Client: The target is the murein DD-endopeptidase MepM from Nitrososphaerota, or possibly one domain of it: MSSKNSYSLPILKRLITRIDRTSSPAHVGKLKNAVDFLAPIGTPVLAAAEGVVTYVEDRYNIGGPDFSYQKFSNFIVLRHSNDEFSRYDHLNCQSSKVKVNQRVRCGEHIANVGMTGFTFVPHLHFQVFVFTGPNIWVDYVTLAISFVEDV

The starting design is an 83-residue minibinder: MSPELKKEIQAVVHAFIKQNNALYKGFVAALKAIPKSDTAAEDRIVDQVQKDYQKLLREYYAEMDKVFAKYGSPDISKDYHID

Predicted complex (target, then binder):
């Protein structure tokens, strides 16, 4: 199922070291449509479409290649048109430039790439999703992302 | 994953983060040192930081490969590029 909205890249194309679209051992089930953007820690993360900030976590400075670190991932969630949401994971500690309920423009600098949570190298984990039920932590599916530019 | 392996992995990760931060600080400083309208200089600075970062990543992967070879986990390092 593809996204109804078109999304811009959440990192300036020239600053992306590599894009990984294939499933990884860490991506299971409904997370198969996530895209990993490898980039240096500190690289600006941009809102992929206009929307409203619905969640911000940026307090953790813990991460690395151990599953027990998964709970320490920093992330932002944006709500967009068509009840689609975007999620930006592994964000650098205290790098959020936005607050819950803030409106953002497409391309607005919202945080920075980090290495927080369960991760092997610095990257942005990016996904577009819709809710399928009332439990916001489990009742969602990711969408195949329609990017404005070929990536 | 044994406690000894986890400790050595963390040492490699922390050294890499230190090197990343130094590289990125230099990149930001180089961008601030040019006129905002000088797009050719900006392109050159961005191209150089990508080359330097790719070299840093290769060194990181090589150090991580040494850790896994020491503990008998040979192909684990190939998975570090996925997440």
């Amino acid at each position: 199922m593809s996204s109804k909205n078109s999304y811009s890249l959440p990192i300036l194309k020239r600053l992306i070291t590599r894009i990984d679209r294939t499933s990884s051992p860490a991506h299971v089930g409904k997370l198969k449509n996530a895209v990993d953007f490898l980039a240096p820690i500190g690289t600006p993360v941009l809102a992929a479409a206009e929307g409203v900030v619905t969640y911000v976590e940026d307090r953790y400075n813990i991460g690395g290649p151990d599953f027990s670190y998964q709970k320490f991932s920093n992330f932002i969630v944006l709500r967009h048109s068509n009840d689609e949401f975007s999620r930006y994971d592994h964000l650098n500690c205290q790098s959020s430039k936005v607050k819950v309920n803030q409106r953002v423009r497409c391309g607005e600098h919202i945080a920075n790439v980090g290495m927080t949570g369960f991760t092997f190298v610095p990257h942005l984990h990016f996904q577009v999703f819709v809710f399928t039920g009332p439990n916001i932590w489990v009742d969602y599916v990711t969408l195949a992302i329609s990017f404005v530019e070929d990536v | 994953m044994s406690p000894e392996l986890k400790k050595e992995i963390q040492a490699v990760v922390h050294a890499f983060i230190k090197q990343n931060n130094a590289l990125y600080k230099g990149f930001v400083a180089a961008l601030k040192a040019i006129p905002k309208s000088d797009t050719a200089a900006e392109d050159r600075i961005v191209d150089q930081v990508q080359k330097d970062y790719q070299k840093l990543l290769r060194e990181y992967y090589a150090e991580m490969d040494k850790v896994f070879a020491k503990y008998g986990s040979p192909d684990i390092s190939k998975d570090y590029h996925i997440d």

What does the site look like?

Consultant: It is largely nonpolar. The binder's first helix lies against target L15, I41 to T43, P65, Y69, M115 and P122. Its second helix meets target R14, L15, T17, A39, P40, F120 and V121, and its tail loop reaches target F120. None of these binders has been made or assayed, so every structure and outcome is a prediction.

Client: Is the binder mutant V13Y/D83V predicted to improve on the start, our first reference?

Consultant: No, a step backward. Binder V13 rests on target M115, while the terminal D83 sits near the like-charged target D36. The mutant has no reliable pose. Tyrosine may crowd the first helix enough to outweigh any relief from repulsion, but the two effects cannot be separated.

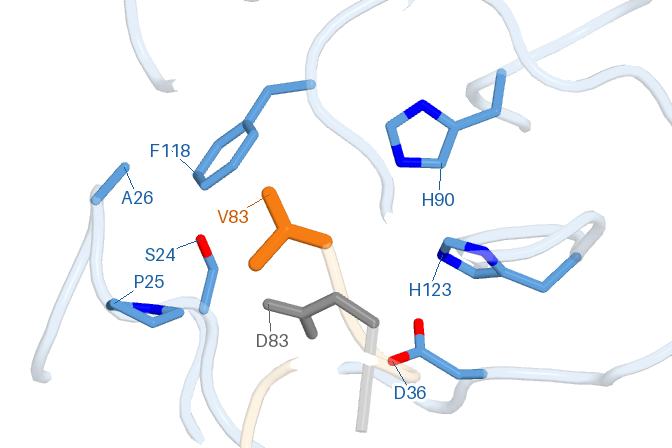
D83V near target D36, H90 and H123, with the old side chain gray, the new one orange and target residues blue. Each close-up shows one of several predicted models, with close polar atoms joined by dashes; the text follows the consensus of the predictions, so the two can differ.

Client: What's the binding outcome of I17D/Y24S?

Consultant: A predicted reduction. In the first helix, I17 touches target I41, and Y24 lies over target G42 and T43, hydrogen-bonding to the G42 backbone. The mutant cannot be placed with confidence, plausibly because small polar side chains cover this patch poorly.

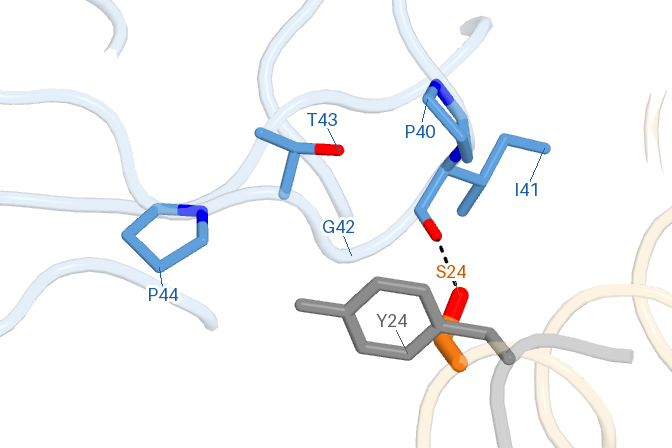
Y24S beside target residues P40 through P44.

Client: Classify the expected effect of K6E/Y53Q on binding: increased, decreased or unchanged.

Consultant: Decreased. Binder K6 only grazes target D66, whereas Y53, in the second helix, covers target T17, A39 and P40. No dependable pose remains. Losing the ring, bringing two acids together, or both could be responsible.

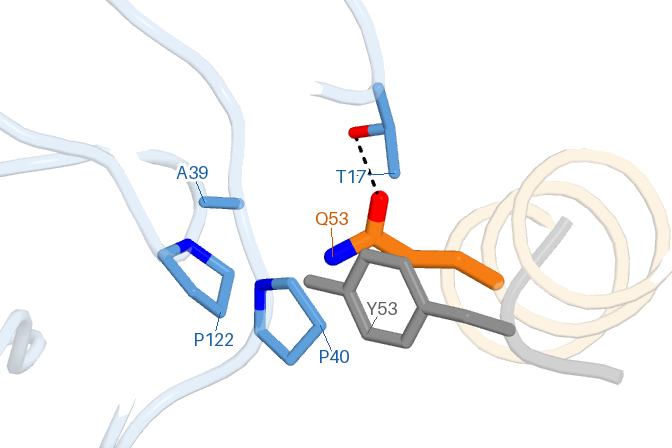
Y53Q with target T17, A39, P40 and P122.

Client: Quick check on Q50D/Y80L: gain, loss or wash?

Consultant: A modelled loss. Binder Q50 hydrogen-bonds to target T17 and the L15 backbone, and the tail's Y80 leans on target F120. The mutant's placement is uncertain. Aspartate is shorter and lacks glutamine's hydrogen-bond donor, though the leucine may also contribute.

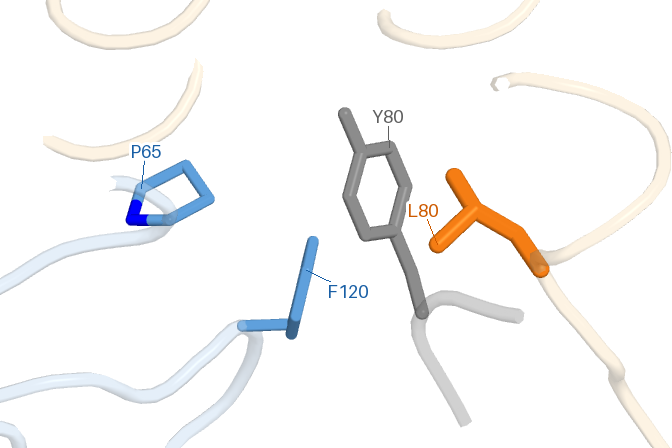
Y80L overlaid on the earlier pose, near target P65 and F120.

Client: Is F27V predicted to beat the reference?

Consultant: No, it falls behind. F27, in the first helix, contacts target L15, and with valine no convincing pose emerges. The short side chain probably cannot reach that leucine.

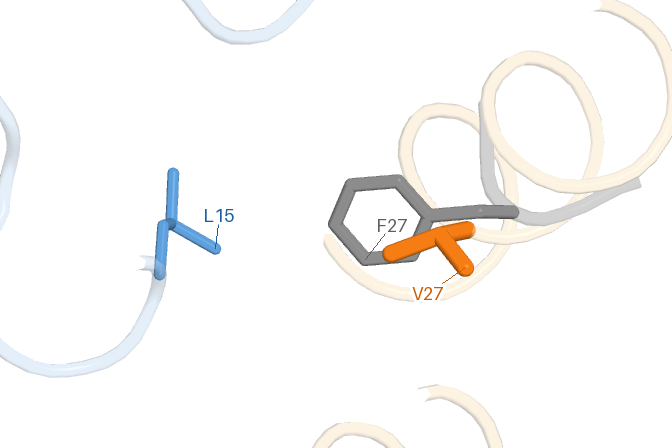
F27V beside target L15.

Client: What happens to binding with Y80V?

Consultant: No meaningful shift is predicted. The tail position loses its contact with target F120, the binder moves, and binder E42 meets target R14. That ring seems dispensable here. The start remains the reference.

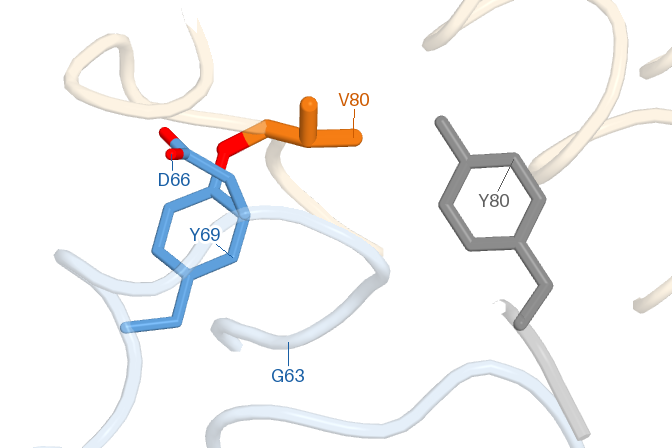
Y80V with the old binder overlaid on the new pose, near target G63, D66 and Y69.

Client: How would you classify binding for Q10M/Y24F?

Consultant: Greatly increased in the prediction, making this the new reference. Binder M10 lies against target Y69, as glutamine does. Binder F24 gives up the hydrogen bond to target G42 but still covers G42 and T43, and adds P40. Both mutations make the first helix less polar, which may suit these surfaces, but neither can take the credit alone.

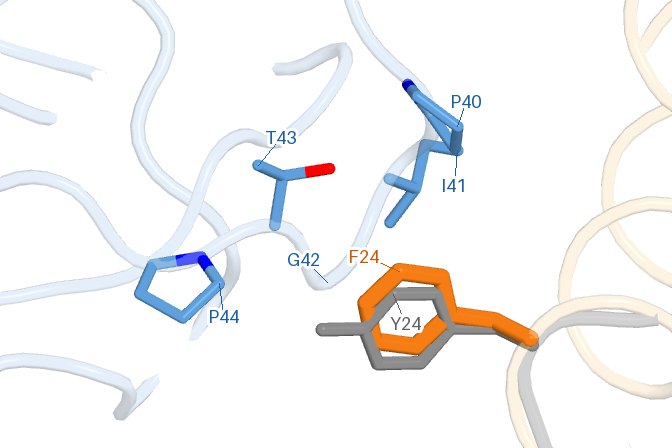
Y24F against target P40, G42 and T43.

Client: And N21R on that background: gain, loss or wash?

Consultant: A large predicted loss. N21, in the first helix, skims target I41, and arginine merely brushes target N61. Binder K6 loses its contact with target Y69, while binder D83 gains one with target H90. These changes don't readily explain so large a drop.

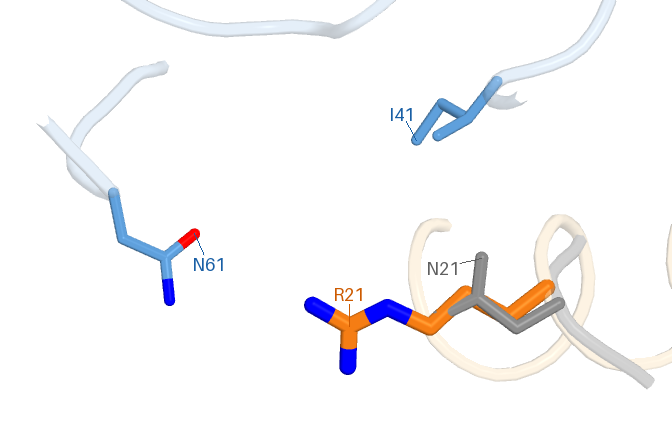
N21R near target I41 and N61.

Client: Would E42W be expected to improve on the reference?

Consultant: No, it is a long step backward. E42, in the second helix, has no lasting target contact in the reference. Tryptophan reaches target R14, and binder Y60 settles against target F120. The contacts leave the decline unexplained, and adding more is evidently no guarantee of improvement.

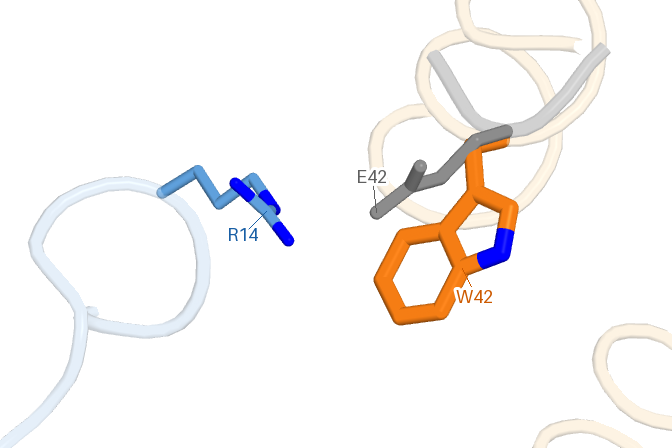
E42W beside target R14.

Client: What's the outcome of Y61I?

Consultant: A predicted improvement, so it joins the reference. Y61, in the second helix, touches target V121, whereas isoleucine makes no consistent contact. Binder L57 now meets V121, binder M1 meets target D66, and binder D79 forms a backbone hydrogen bond with target R18. Binder I17 and I82 lose target M115 and V121, respectively. The smaller side chain may let its neighbors seat better.

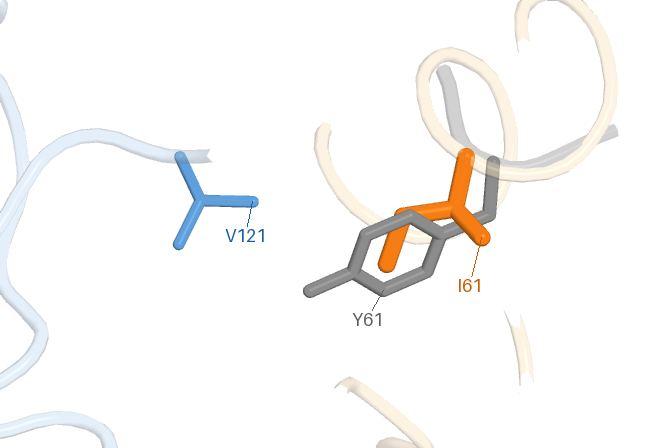
Y61I near target V121.

Client: Is binding increased, decreased or unchanged with N20F?

Consultant: Sharply decreased, as modelled. N20, in the first helix, nestles against target I41 and hydrogen-bonds to its backbone. The mutant has no trustworthy pose. Phenylalanine cannot make that bond and is probably too bulky.

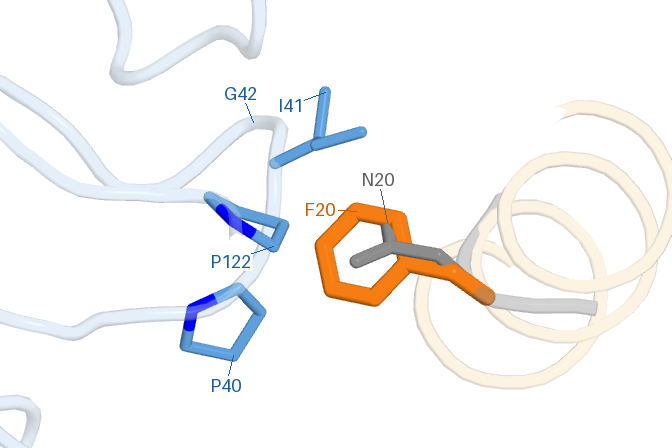
N20F overlaid on the earlier pose, near target P40, I41, G42 and P122.

Client: Gain, loss or wash for Y53K?

Consultant: A heavy computed loss. Tyrosine covers target T17, A39 and P40, but the mutant docks differently, with lysine against target N61 and hydrogen-bonded to the target M115 backbone. A flexible, charged chain appears to be a poor substitute for a flat ring.

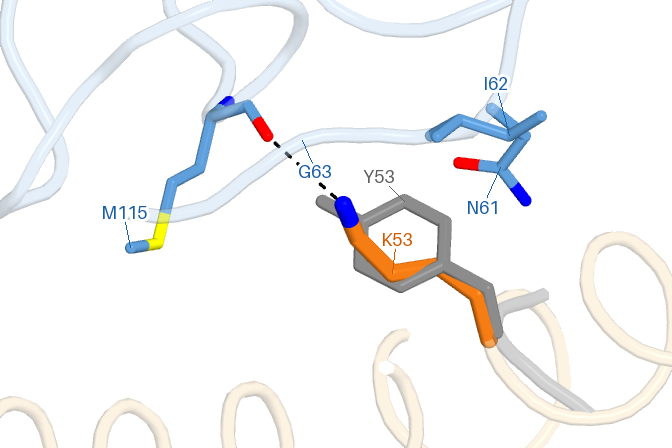
Y53K with the old binder overlaid on the new pose, near target N61 and M115.

Client: Is Y53W predicted to be an improvement?

Consultant: No, roughly equal, so tyrosine stays. Tryptophan keeps the same partners and adds target P122. Binder I61 also reaches target V121, and binder M64 and F68 reach target P65. A larger ring seems to fit without bringing a clear benefit.

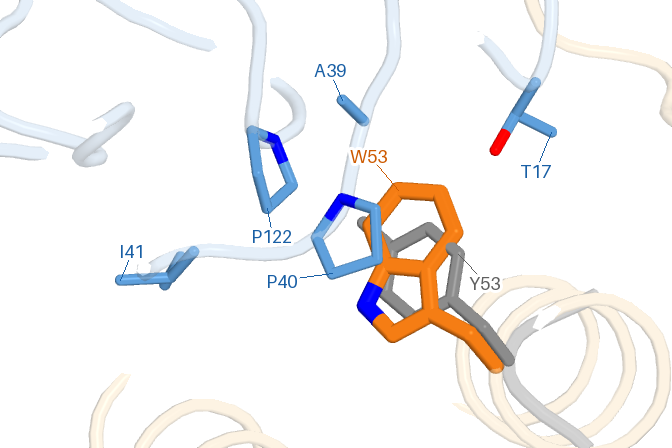
Y53W among target T17, A39, P40 and P122.

Client: What does M10L/F16W do to binding?

Consultant: A steep reduction is predicted. In the first helix, M10 contacts target Y69, and F16 sits against target M115 and P122. The mutant finds no reliable placement. Both replacements are hydrophobic, so shape or size is the likelier problem, at either position.

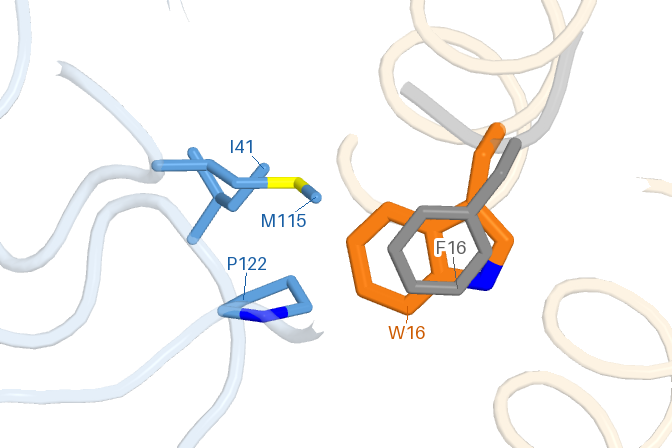
F16W with target I41, M115 and P122.

Client: Classify the effect of D47K/Y53H.

Consultant: Predicted binding is strongly decreased. D47, in the second helix, forms a salt bridge with target R14, while binder Y53 covers the patch around target P40. The mutant's pose is unresolved. Lysine could repel the arginine, and histidine offers a smaller, more polar ring, so either may hurt.

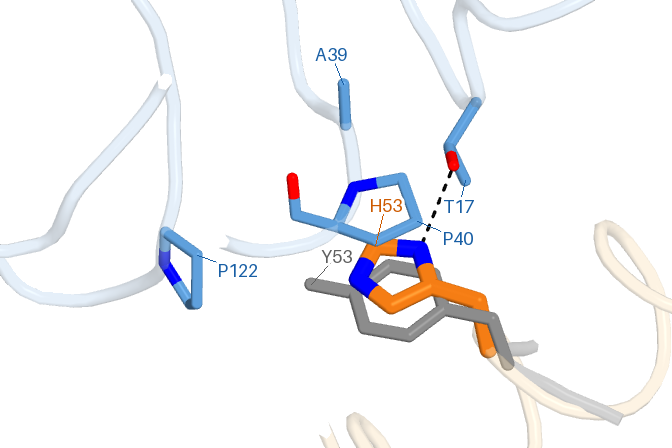
Y53H near target T17, A39, P40 and P122.

Client: Quick check on Y53F: gain, loss or wash?

Consultant: A predicted wash, and the reference stands. Phenylalanine retains target T17, A39 and P40 and adds P122, while binder V13 loses target M115. This suggests that the ring matters at position 53 and the hydroxyl contributes little.

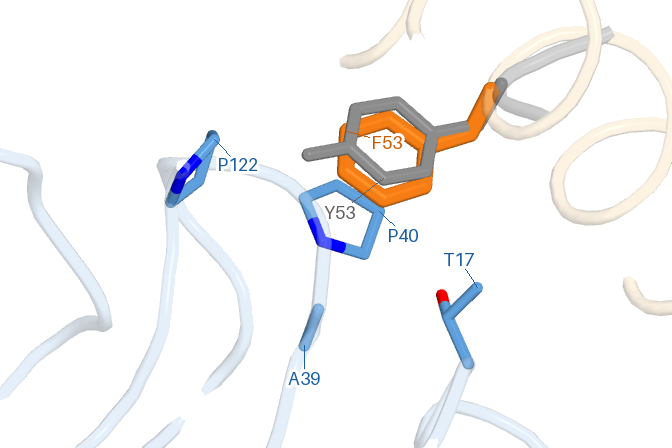
Y53F against target T17, A39, P40 and P122.

Client: Is K6E/Y60M expected to do better than the reference?

Consultant: No, far worse. In this reference, binder K6 forms a salt bridge with target D66 and lies along target Y69, and binder Y60 hydrogen-bonds to the target F120 backbone. No credible pose survives. Glutamate would face a like charge and methionine lacks the hydroxyl, but their separate costs are unknown.

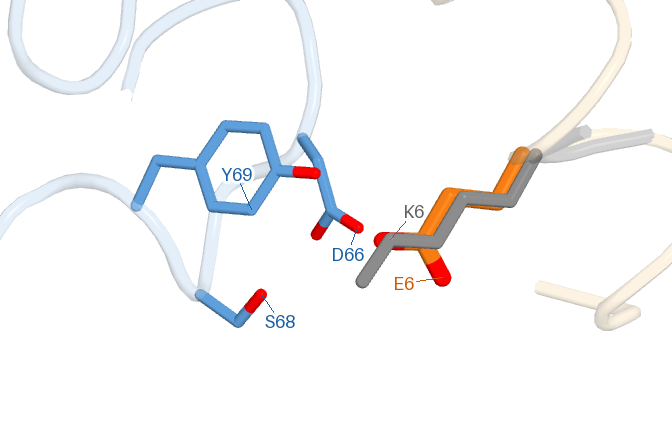
K6E overlaid on the earlier pose, near target D66, S68 and Y69.

Client: What's the binding outcome of I76L/I82E?

Consultant: No appreciable computed shift, so neither is kept. Binder position 76 loses target F120, while position 82 trades a glancing touch on target R18 for contact with target H123. Binder Y60 gains target V121, and binder D79 loses its backbone bond with target R18. These exchanges, mostly in the tail, may cancel out.

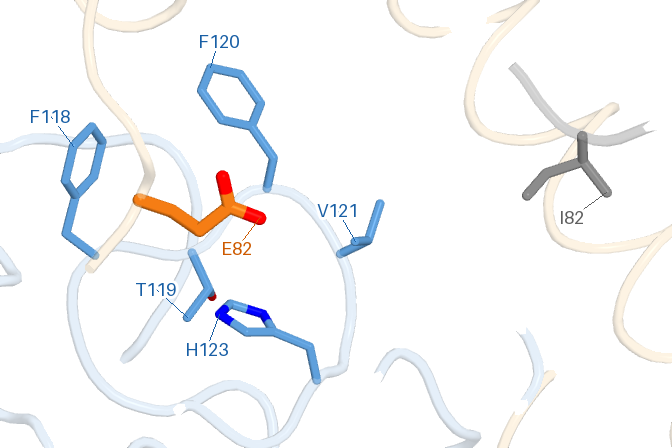
I82E with the old binder overlaid on the new pose, near target F120, V121 and H123.

Client: Increased, decreased or unchanged for Q54K/D75P?

Consultant: Increased, by prediction, and both are kept. Position 54, in the second helix, touches target T17 before and after, and position 75, in the tail, has no persistent target contact either way. The contacts don't explain the gain. Proline might stiffen the loop, but neither mutation is assessed alone.

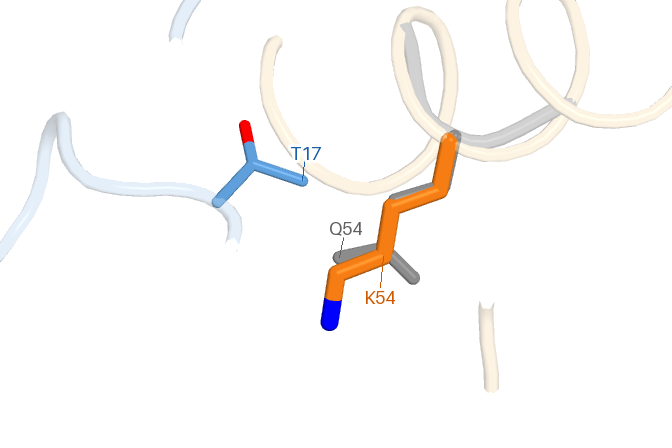
Q54K beside target T17.

Client: Which design comes out best overall?

Consultant: The one carrying Q10M/Y24F/Q54K/Y61I/D75P. It is predicted to bind far better than the start, with a confidently modelled interface: MSPELKKEIMAVVHAFIKQNNALFKGFVAALKAIPKSDTAAEDRIVDQVQKDYKKLLREYIAEMDKVFAKYGSPPISKDYHID

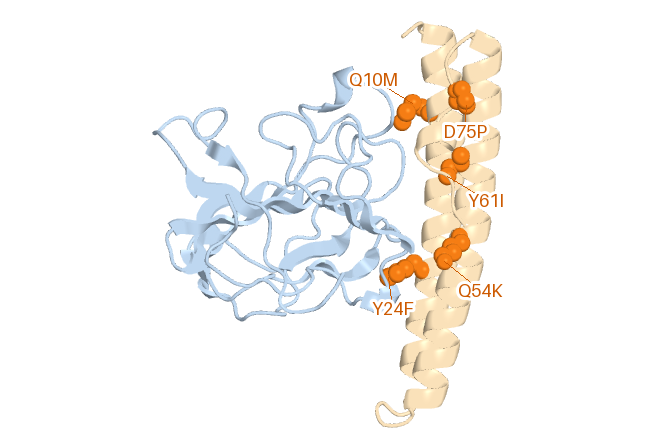
The final complex, with the target pale blue, the binder pale orange and side chains that differ from the start as orange spheres.

Client: So what does this target want from a binder?

Consultant: The predictions favor a mostly nonpolar face on the first helix: M10 on target Y69, V13 and F16 around target M115, I17 on target I41, F24 over target P40, G42 and T43, and F27 on target L15. On the second helix, they favor an aromatic residue at position 53, where tyrosine, phenylalanine and tryptophan fare alike, and isoleucine over tyrosine at position 61.

They also favor keeping polar groups that have specific partners. Binder N20, Q50 and Y60 hydrogen-bond to the target backbone, binder K6 pairs with target D66, and binder D43 and D47 pair with target R14. Among these, only N20 is probed by a single mutation, so the others are less certain. The tail appears more forgiving.

The predictions argue against shrinking binder F27 to valine, placing lysine at 53, or introducing the bulky side chains of N20F, N21R and E42W. Charge reversals at binder positions 6 and 47 also look unfavorable, although that evidence comes only from double mutants.